# Fitting a nanobody to a LytTR-type domain

This site on an HTH LytTR-type domain-containing protein from Cytophagales poses a mixed chemical problem. Aromatic rings offer surfaces to cover, while the backbone groups and charges beside them need polar partners once water is displaced.

Target sequence: MKTIISMNTFTKSIIPEKLIYNYGKKAVEFNNIKYIESFAGNYSMIRLNGKGYICSSFTLKHYTSKLEGRCNFFLARKGLLLNLEFIQEIVDEKGVKSVRLSTGEVFKLSRRLGSRLIDYLNEN

Starting nanobody: QLQLVESGGGLVQAGGSLRLSCTASGSTDLMGWFRQGPGKEREFVAYILWNGGSTYYADSVKGRFTISRDNAKNTLYLQMNSLKSEDTAVYYCAAQDIKGIMELVWGKGTRVTVSS

The predicted pose of the binder on its target:
């Protein structure tokens, strides 16, 4: 296993935009969302910092077009929109790249998308 | 307020089978199972829509687990076959209304232990 990127800190975005949910009764800042995944066909599963999950009737494409490049979100593989503020490290194990979040989640990356993410993190 | 009650957990030998149930106090649009193994984050297992036609499984359980629901009883099932030691976890039922953007509601969990 070889660590390719190790993050001590990532500059947090101060973005006023919030996810409004539970019929408009609750809100969370996008910088407190760890990642968004496509689920159950045309839905998105939104993973909060902490233990919360929010299911959204909007597709992952909706959130990608809203967030990518603006709120430190990056489409890290098909079906996964990742908040870069939570990345702790990217590792390579025998040619298979994975990203590990500071909160412990691990996602395998494809070769192409892994390279894109690494290039982006090295430039920023 | 929607309540979810899981049952059916227990001790089972590797290669064995177990069926989990989850009863909801009211109707829901989407129900599913998550699990949390020792020292791990809670992870997705399977989801099913209320119409029964759209199911989705984590890769780690595909072909071994089957999710189903009985809408008349507001009950969700998870049939777990060919169990492995890595399936040892607390299994949580989750549900929500799929209209809009909604936080998941969770049950208290039921423990599954797979002995080798």
């Amino acid at each position: 296993m070889k660590t390719i990127i190790s993050m001590n800190t990532f500059t947090k975005s101060i973005i006023p935009e919030k996810l409004i949910y539970n019929y408009g009764k609750k809100a969370v800042e996008f910088n407190n969302i760890k990642y968004i995944e496509s689920f159950a066909g045309n839905y998105s599963m939104i993973r909060l910092n902490g233990k919360g999950y929010i299911c959204s009737s909007f597709t992952l494409k909706h959130y990608t077009s809203k967030l990518e490049g603006r709120c430190n979100f990056f489409l890290a593989r098909k079906g996964l929109l990742l908040n870069l503020e939570f990345i702790q490290e990217i590792v390579d194990e025998k040619g298979v790249k994975s990203v590990r979040l500071s909160t412990g989640e691990v996602f395998k990356l494809s070769r192409r998308l892994g390279s894109r993410l690494i290039d982006y993190l090295n430039e920023n | 307020q929607l309540q979810l009650v899981e049952s059916g957990g227990g001790l089972v030998q590797a290669g064995g089978s177990l069926r989990l149930s989850c009863t909801a106090s009211g109707s829901t649009d989407l129900m599913g199972w998550f699990r949390q193994g020792p020292g791990k984050e809670r992870e997705f297992v399977a989801y099913i829509l209320w119409n029964g036609g759209s199911t989705y499984y984590a890769d780690s359980v595909k072909g071994r687990f089957t999710i189903s629901r009985d809408n008349a009883k507001n009950t969700l099932y998870l049939q777990m076959n060919s169990l492995k030691s890595e399936d040892t976890a607390v299994y949580y039922c989750a549900a929500q209304d799929i209209k809009g953007i909604m936080e998941l509601v969770w049950g208290k969990g039921t423990r599954v232990t797979v002995s080798s």

Structures and outcomes here are computed, not measured, with each effect judged by comparing predicted interfaces. Numbering runs sequentially along each chain, without an antibody scheme. Each round applies swaps to the baseline, the best design so far. Residues belong to the binder unless marked as the target's.

## Round 1: I98→V/L104→I

I98 has no steady partner, while L104 rests on target M45 and pairs backbones with target Y53. True or false: with these swaps, the nanobody binds less well than the baseline?

Prediction: True, far less well. The variant has no reliable placement. Isoleucine branches nearer the backbone and may disturb the pairing, though I98→V could contribute.

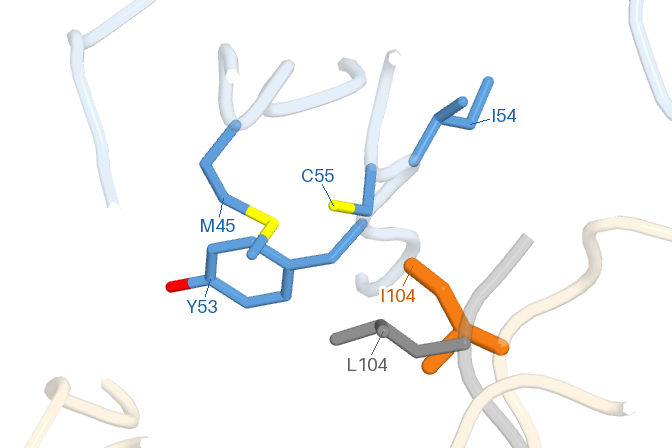
L104→I is overlaid on the baseline pose near target M45 and Y53, with the old side chain gray, the new orange and the target blue. Throughout, dashed lines are the polar contacts of just the one model drawn; the text goes by what most predictions agree on, which may be fewer bonds.

## Round 2: L49→Y/I98→Q/L104→Y

L49 grazes target Y43, I98 lacks a steady contact, and L104 lies against target M45. Should I expect these swaps to leave binding intact, or change it?

Prediction: Change it, much for the worse. No convincing complex forms, perhaps because tyrosine is too bulky for the space at 104.

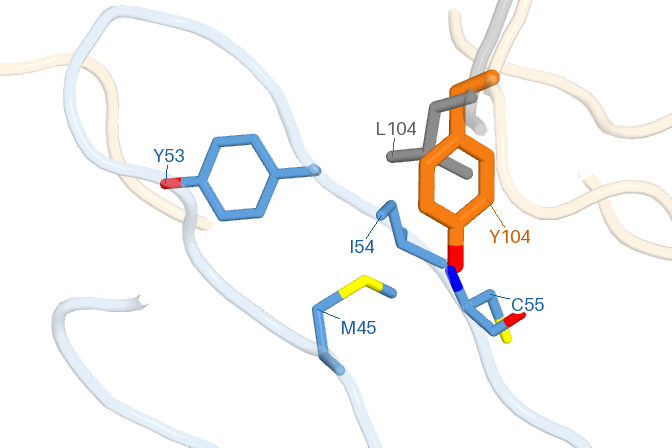
L104→Y is overlaid on the baseline pose beside target M45 and Y53.

## Round 3: G100→N/I101→S/M102→N

G100, I101 and M102 pair backbones with target S57, N22 and C55 respectively, and I101 nestles among target L19, Y21, S56 and F58. Which way, if any, does binding move?

Prediction: Sharply downward. The pose becomes uncertain. These polar replacements probably give up packing that shelters the backbone hydrogen bonds.

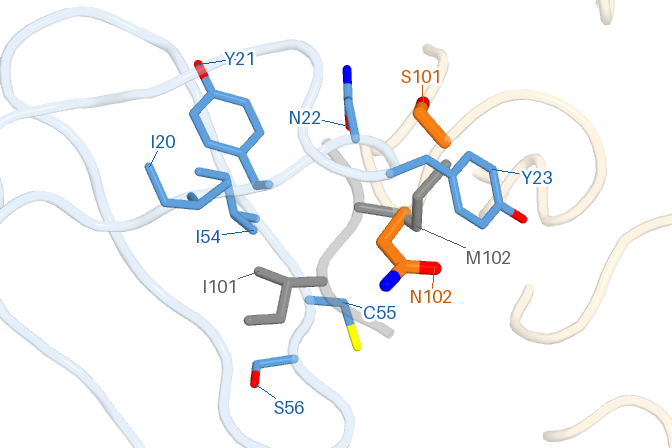
I101→S/M102→N is superimposed near target Y21, N22 and Y23.

## Round 4: Y56→M/I98→P/K99→F

Y56 brushes target A40, K99 brushes target Y23, and I98 holds nothing steadily. True or false: this variant binds less well?

Prediction: True, by a wide margin. It finds no dependable pose. Proline restricts the backbone and may distort the binding loop, although its effect is not isolated.

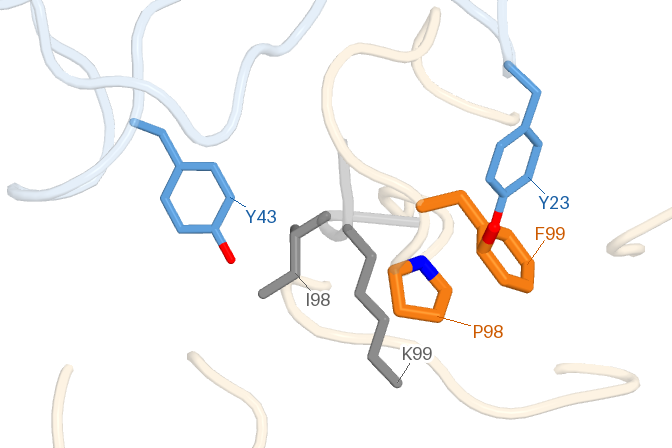
I98→P/K99→F appears with target Y23 and Y43.

## Round 5: I101→T/M102→F/L104→V

I101 packs against target Y21 and F58, M102 against target N22 and Y23, and L104 against target M45. Does binding stay intact, or change?

Prediction: It changes greatly, for the worse. Placement is unresolved. Shorter side chains at 101 and 104 may leave gaps against the target.

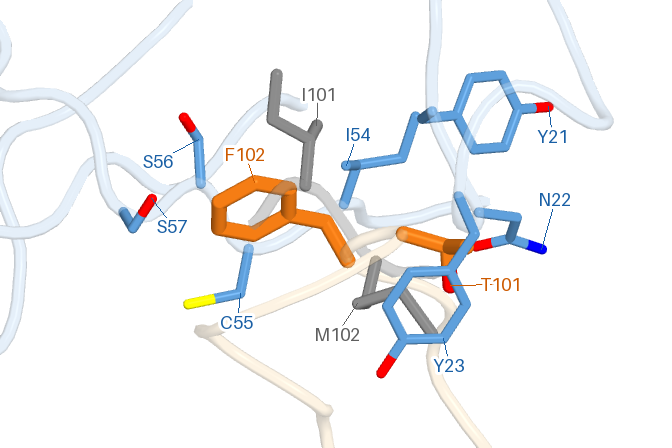
I101→T/M102→F is superimposed near target Y21, Y23 and C55.

## Round 6: Y47→Q/D97→E/I101→L

Neither Y47 nor D97 has a steady partner, whereas I101 sits among target L19, Y21 and F58. In which direction, if any, does binding shift?

Prediction: Steeply downward. No clear pose emerges. Leucine's shape may fit poorly, or losing the ring at 47 may alter the nanobody's binding face.

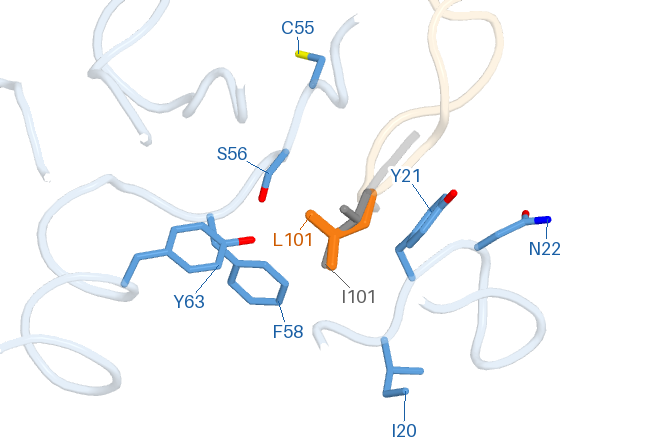
I101→L appears among target Y21, F58 and Y63.

## Round 7: G100→M/I101→V

G100 hydrogen-bonds to target S57, and I101 reaches target L19 and F58. True or false: these swaps weaken binding?

Prediction: True, severely. The nanobody cannot be placed with confidence. Glycine allows backbone shapes that methionine resists, which may matter here, and valine has less reach than isoleucine.

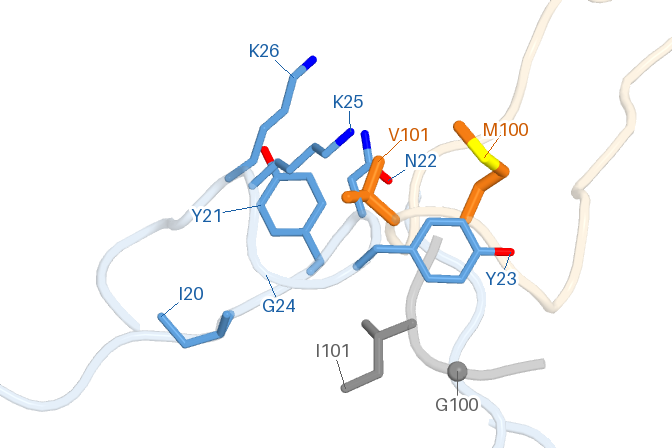
G100→M/I101→V is superimposed near target Y21, N22 and Y23.

## Round 8: Y56→F/G100→A/L104→K

Y56 skims target A40, G100 bonds to target S57, and L104 covers target M45. Should I expect binding to hold, or change?

Prediction: Change, much for the worse. The complex is poorly defined. One plausible cost is putting lysine's charge against nonpolar methionine.

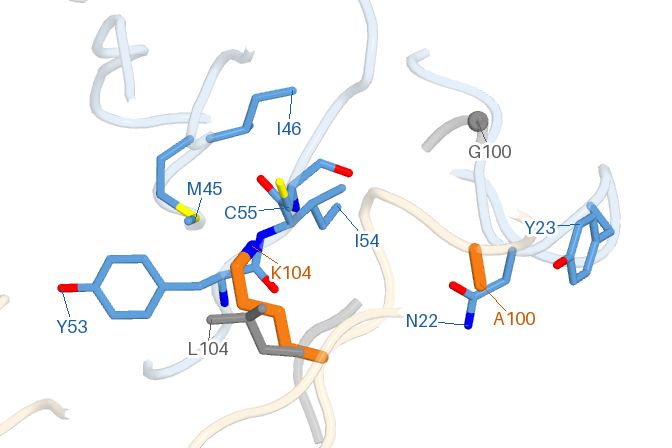
G100→A/L104→K is superimposed near target Y23, M45 and Y53.

## Round 9: Q96→H/D97→N/I101→L

Q96 leans on target C55, D97 has no lasting contact, and I101 meets target Y21 and F58. What is the direction of any change in binding?

Prediction: Far downward. No trustworthy pose remains. Leucine at 101 again accompanies a loss, though a rigid histidine could also crowd target C55.

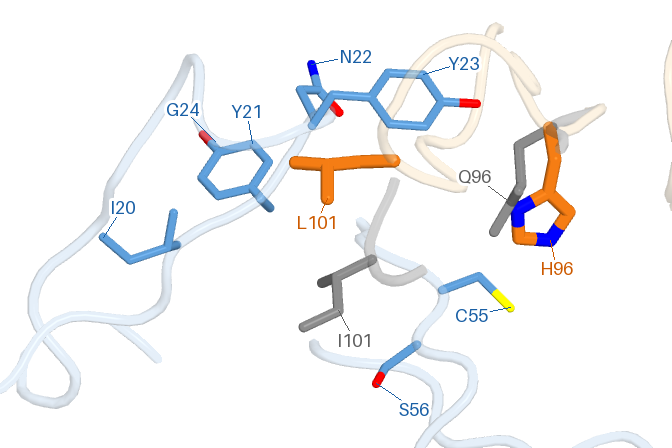
Q96→H/I101→L is superimposed near target Y21 and C55.

## Round 10: L30→I/D97→E

L30 just reaches target C55, and D97 has no steady partner. True or false: this variant no longer binds as well as the baseline?

Prediction: False; it binds better, and both swaps enter the baseline. I30 packs against target Y43, while E97 still lacks a steady contact. Nonpolar contact with that ring may explain the gain, but neither swap is tested alone.

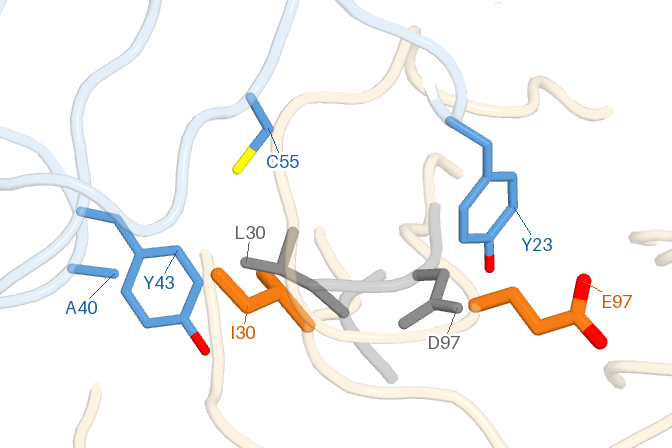
L30→I/D97→E appears with target Y23, Y43 and C55.

## Round 11: L49→I/G100→Q/E103→Y

L49 now rests on target Y43, and G100 bonds to target S57. E103 lies on target Y21, hydrogen-bonds to target N22 and forms a salt bridge with target K26. Do these swaps leave binding intact, or change it?

Prediction: They change it, greatly for the worse. The pose is uncertain. Tyrosine cannot supply the salt bridge, and glutamine may strain the loop.

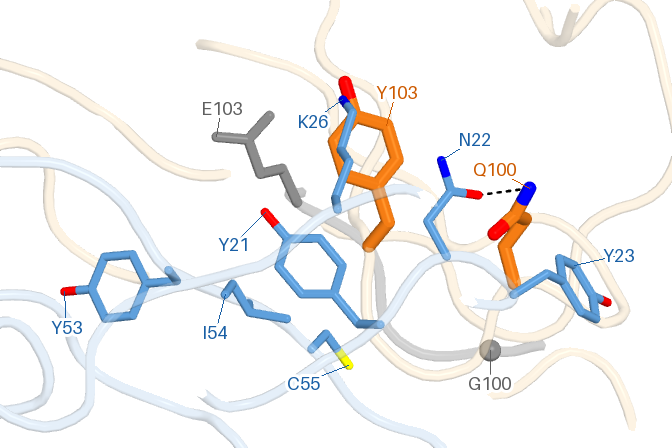
G100→Q/E103→Y appears with target Y21, N22 and K26.

## Round 12: S54→N/Q96→A/I101→E

S54 has no steady contact, Q96 presses on target C55, and I101 sits among target L19, Y21, S56 and F58. Which way, if any, does binding move?

Prediction: Upward; binding improves, and all three swaps join the baseline. E101 keeps the backbone bond to target N22, packs against target L19, Y21, I54 and F58, and adds a hydrogen bond to target Y63. Glutamate may suit this spot because its carbon stem packs while its tip reaches a hydroxyl.

A96 only grazes target C55, and N54 has no steady partner. Elsewhere, E97 gains a hydrogen bond to target Y23 and I98 settles against target Y43 and S57, while D29 loses its hydrogen bond to target Y43. The credit cannot go to any single swap.

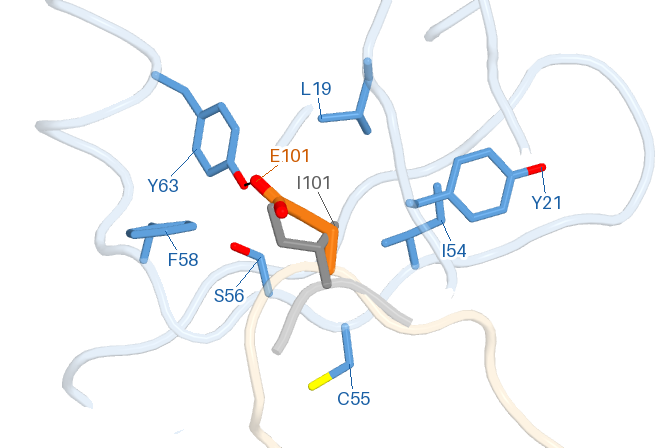
I101→E appears among target L19, Y21, F58 and Y63.

## Round 13: Y56→F/A96→L/G100→H

Y56 rests on target A40, A96 brushes target C55, and G100 bonds to target S57. True or false: these swaps weaken binding?

Prediction: True, greatly. No reliable arrangement emerges. Added bulk at 96 and 100 may keep the loop from seating.

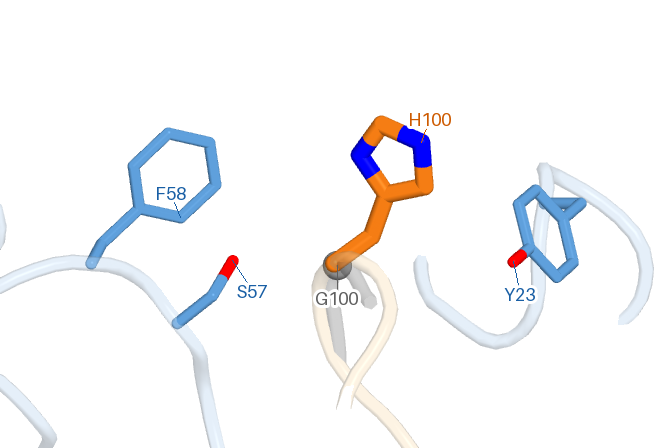
G100→H appears beside target Y23, S57 and F58.

## Round 14: Y47→L/K99→Y/L104→S

Y47 now lies against target F39, K99 skims target Y23 and S57, and L104 contacts target M45, Y53 and C55. Should I expect intact binding, or a change?

Prediction: A large change for the worse. Placement is doubtful. Serine is probably too small and polar for the patch that leucine covers.

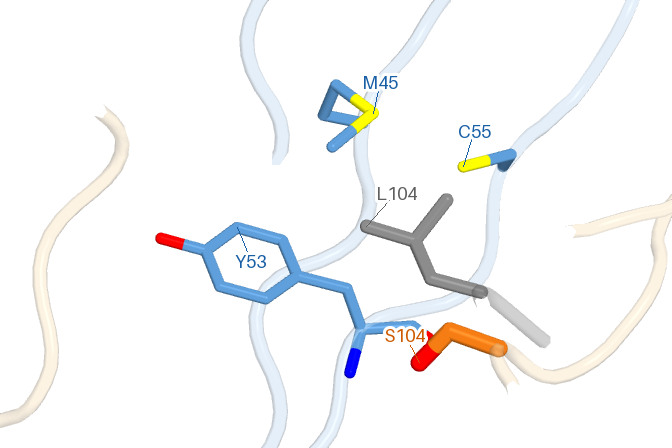
L104→S appears with target M45, Y53 and C55.

## Round 15: Y47→F/L49→K

Y47 meets target F39, and L49 lightly touches target Y43. In which direction, if any, does binding shift?

Prediction: Downward; binding deteriorates. F47 still meets target F39 and K49 packs against target Y43, but E103 loses its backbone hydrogen bond to target N22. That loss may contribute, since the local contacts do not explain the decline.

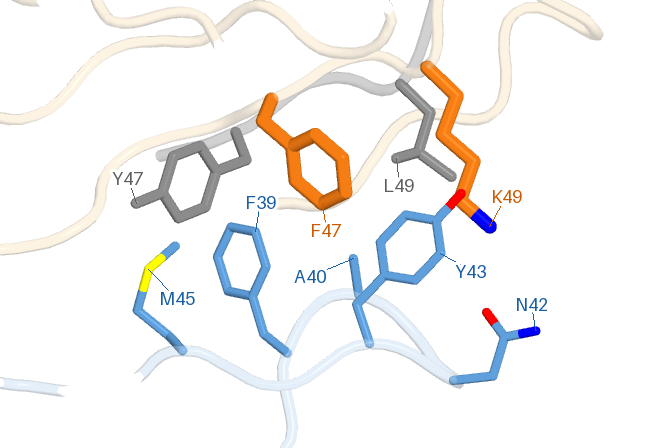
Y47→F/L49→K appears with target F39 and Y43.

## Round 16: Y47→L/E103→N

Y47 contacts target F39, while E103 engages target Y21, N22 and K26. True or false: this variant binds less well?

Prediction: True, far less well. L47 and N103 keep the packing, but the bond to target N22 and the salt bridge to target K26 vanish. Shorter, neutral asparagine is the likelier cause, though L47 may contribute.

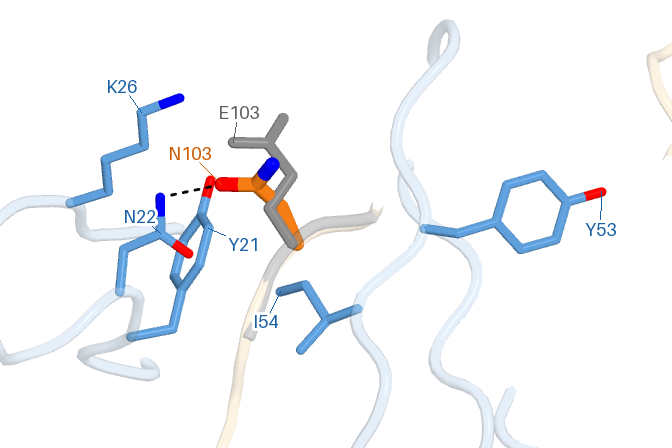
E103→N appears beside target Y21, N22 and K26.

## Round 17: I98→W/E103→N

I98 sits against target Y43 and S57, and E103 pairs with the charge of target K26. Does binding stay intact, or change?

Prediction: It changes, much for the worse. No credible pose survives. Asparagine again removes the charge, and tryptophan may add crowding.

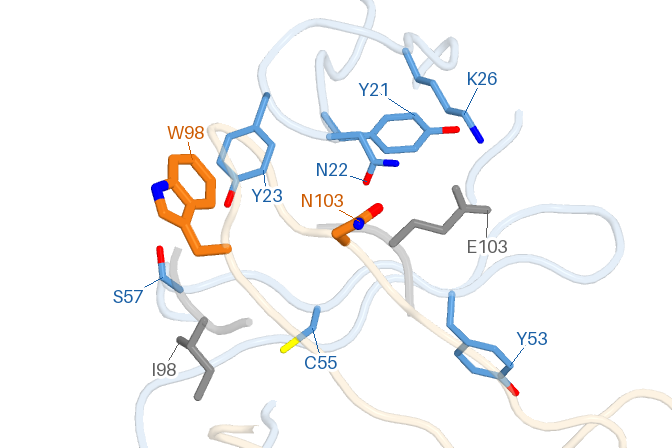
I98→W/E103→N is superimposed near target Y23, K26 and S57.

## Round 18: E97→T/G100→Y/M102→F

E97 hydrogen-bonds to target Y23 and G100 to target S57, while M102 lies on target N22 and Y23. What is the direction of any change in binding?

Prediction: Strongly downward. Both new rings preserve the old contacts, and Y100 adds packing against target Y23 and F58. However, T97 loses the hydrogen bond, E101 trades target L19 and Y21 for S56, and E103 bonds to target Y21 instead of N22. The rings may nudge their neighbours out of better positions.

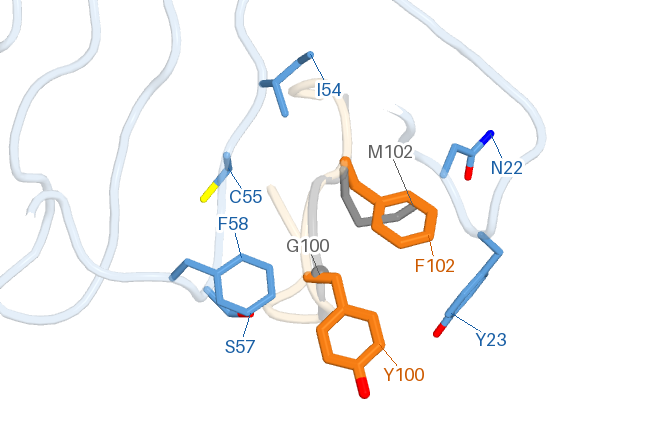
G100→Y/M102→F appears with target N22, Y23 and F58.

## Round 19: Y56→N/G100→A

Y56 covers target A40, and G100 hydrogen-bonds to target S57. True or false: this variant binds less well than the baseline?

Prediction: True, it binds less well. A100 keeps the hydrogen bonds, but N56 has no steady contact. The cost may come from lost packing at 56, strain at 100, or both.

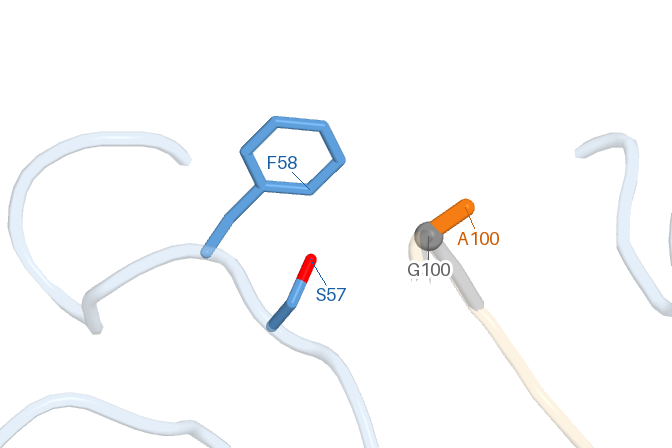
G100→A appears beside target S57 and F58.

## What this target wants

The best design is the round 12 baseline, carrying L30→I/S54→N/Q96→A/D97→E/I101→E. It is predicted to bind far better than the start, with moderate confidence in the modelled interface.

Final sequence: QLQLVESGGGLVQAGGSLRLSCTASGSTDIMGWFRQGPGKEREFVAYILWNGGNTYYADSVKGRFTISRDNAKNTLYLQMNSLKSEDTAVYYCAAAEIKGEMELVWGKGTRVTVSS

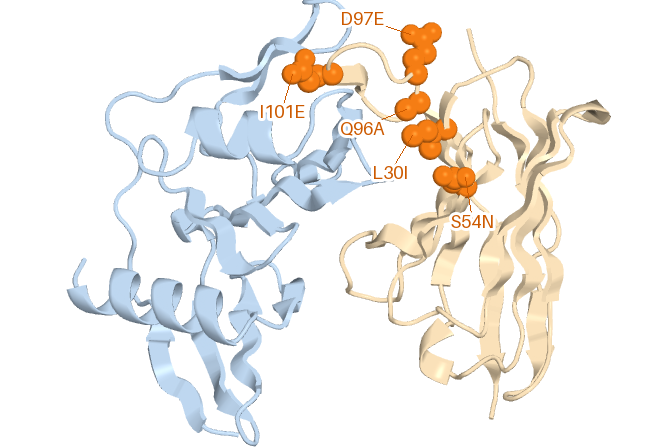
The final complex shows the target in pale blue, the binder in pale orange and the changed side chains as orange spheres.

The predictions favor a loop whose backbone at 100, 101, 102 and 104 pairs with target S57, N22, C55 and Y53. Along it, they favor flexible glycine at 100, glutamate reaching target Y63 at 101, pliable methionine at 102, a negative charge facing target K26 at 103, and leucine over target M45 at 104. Small A96, E97 bonding to target Y23 and nonpolar I98 accompany this arrangement.

Around the loop, the favored design keeps nonpolar or aromatic cover: I30 and Y47 on target F39 in the final model, Y56 on target A40, and F34 and W106 on target Y53. E41, which no round tests, forms salt bridges with target K34 and R47 but sits near the like charge of target E105.

Because every round combines swaps, these preferences are inferences. The predictions argue against replacing G100 or L104, neutralizing E103, or adding bulky rings to the loop, even where a ring makes new contacts.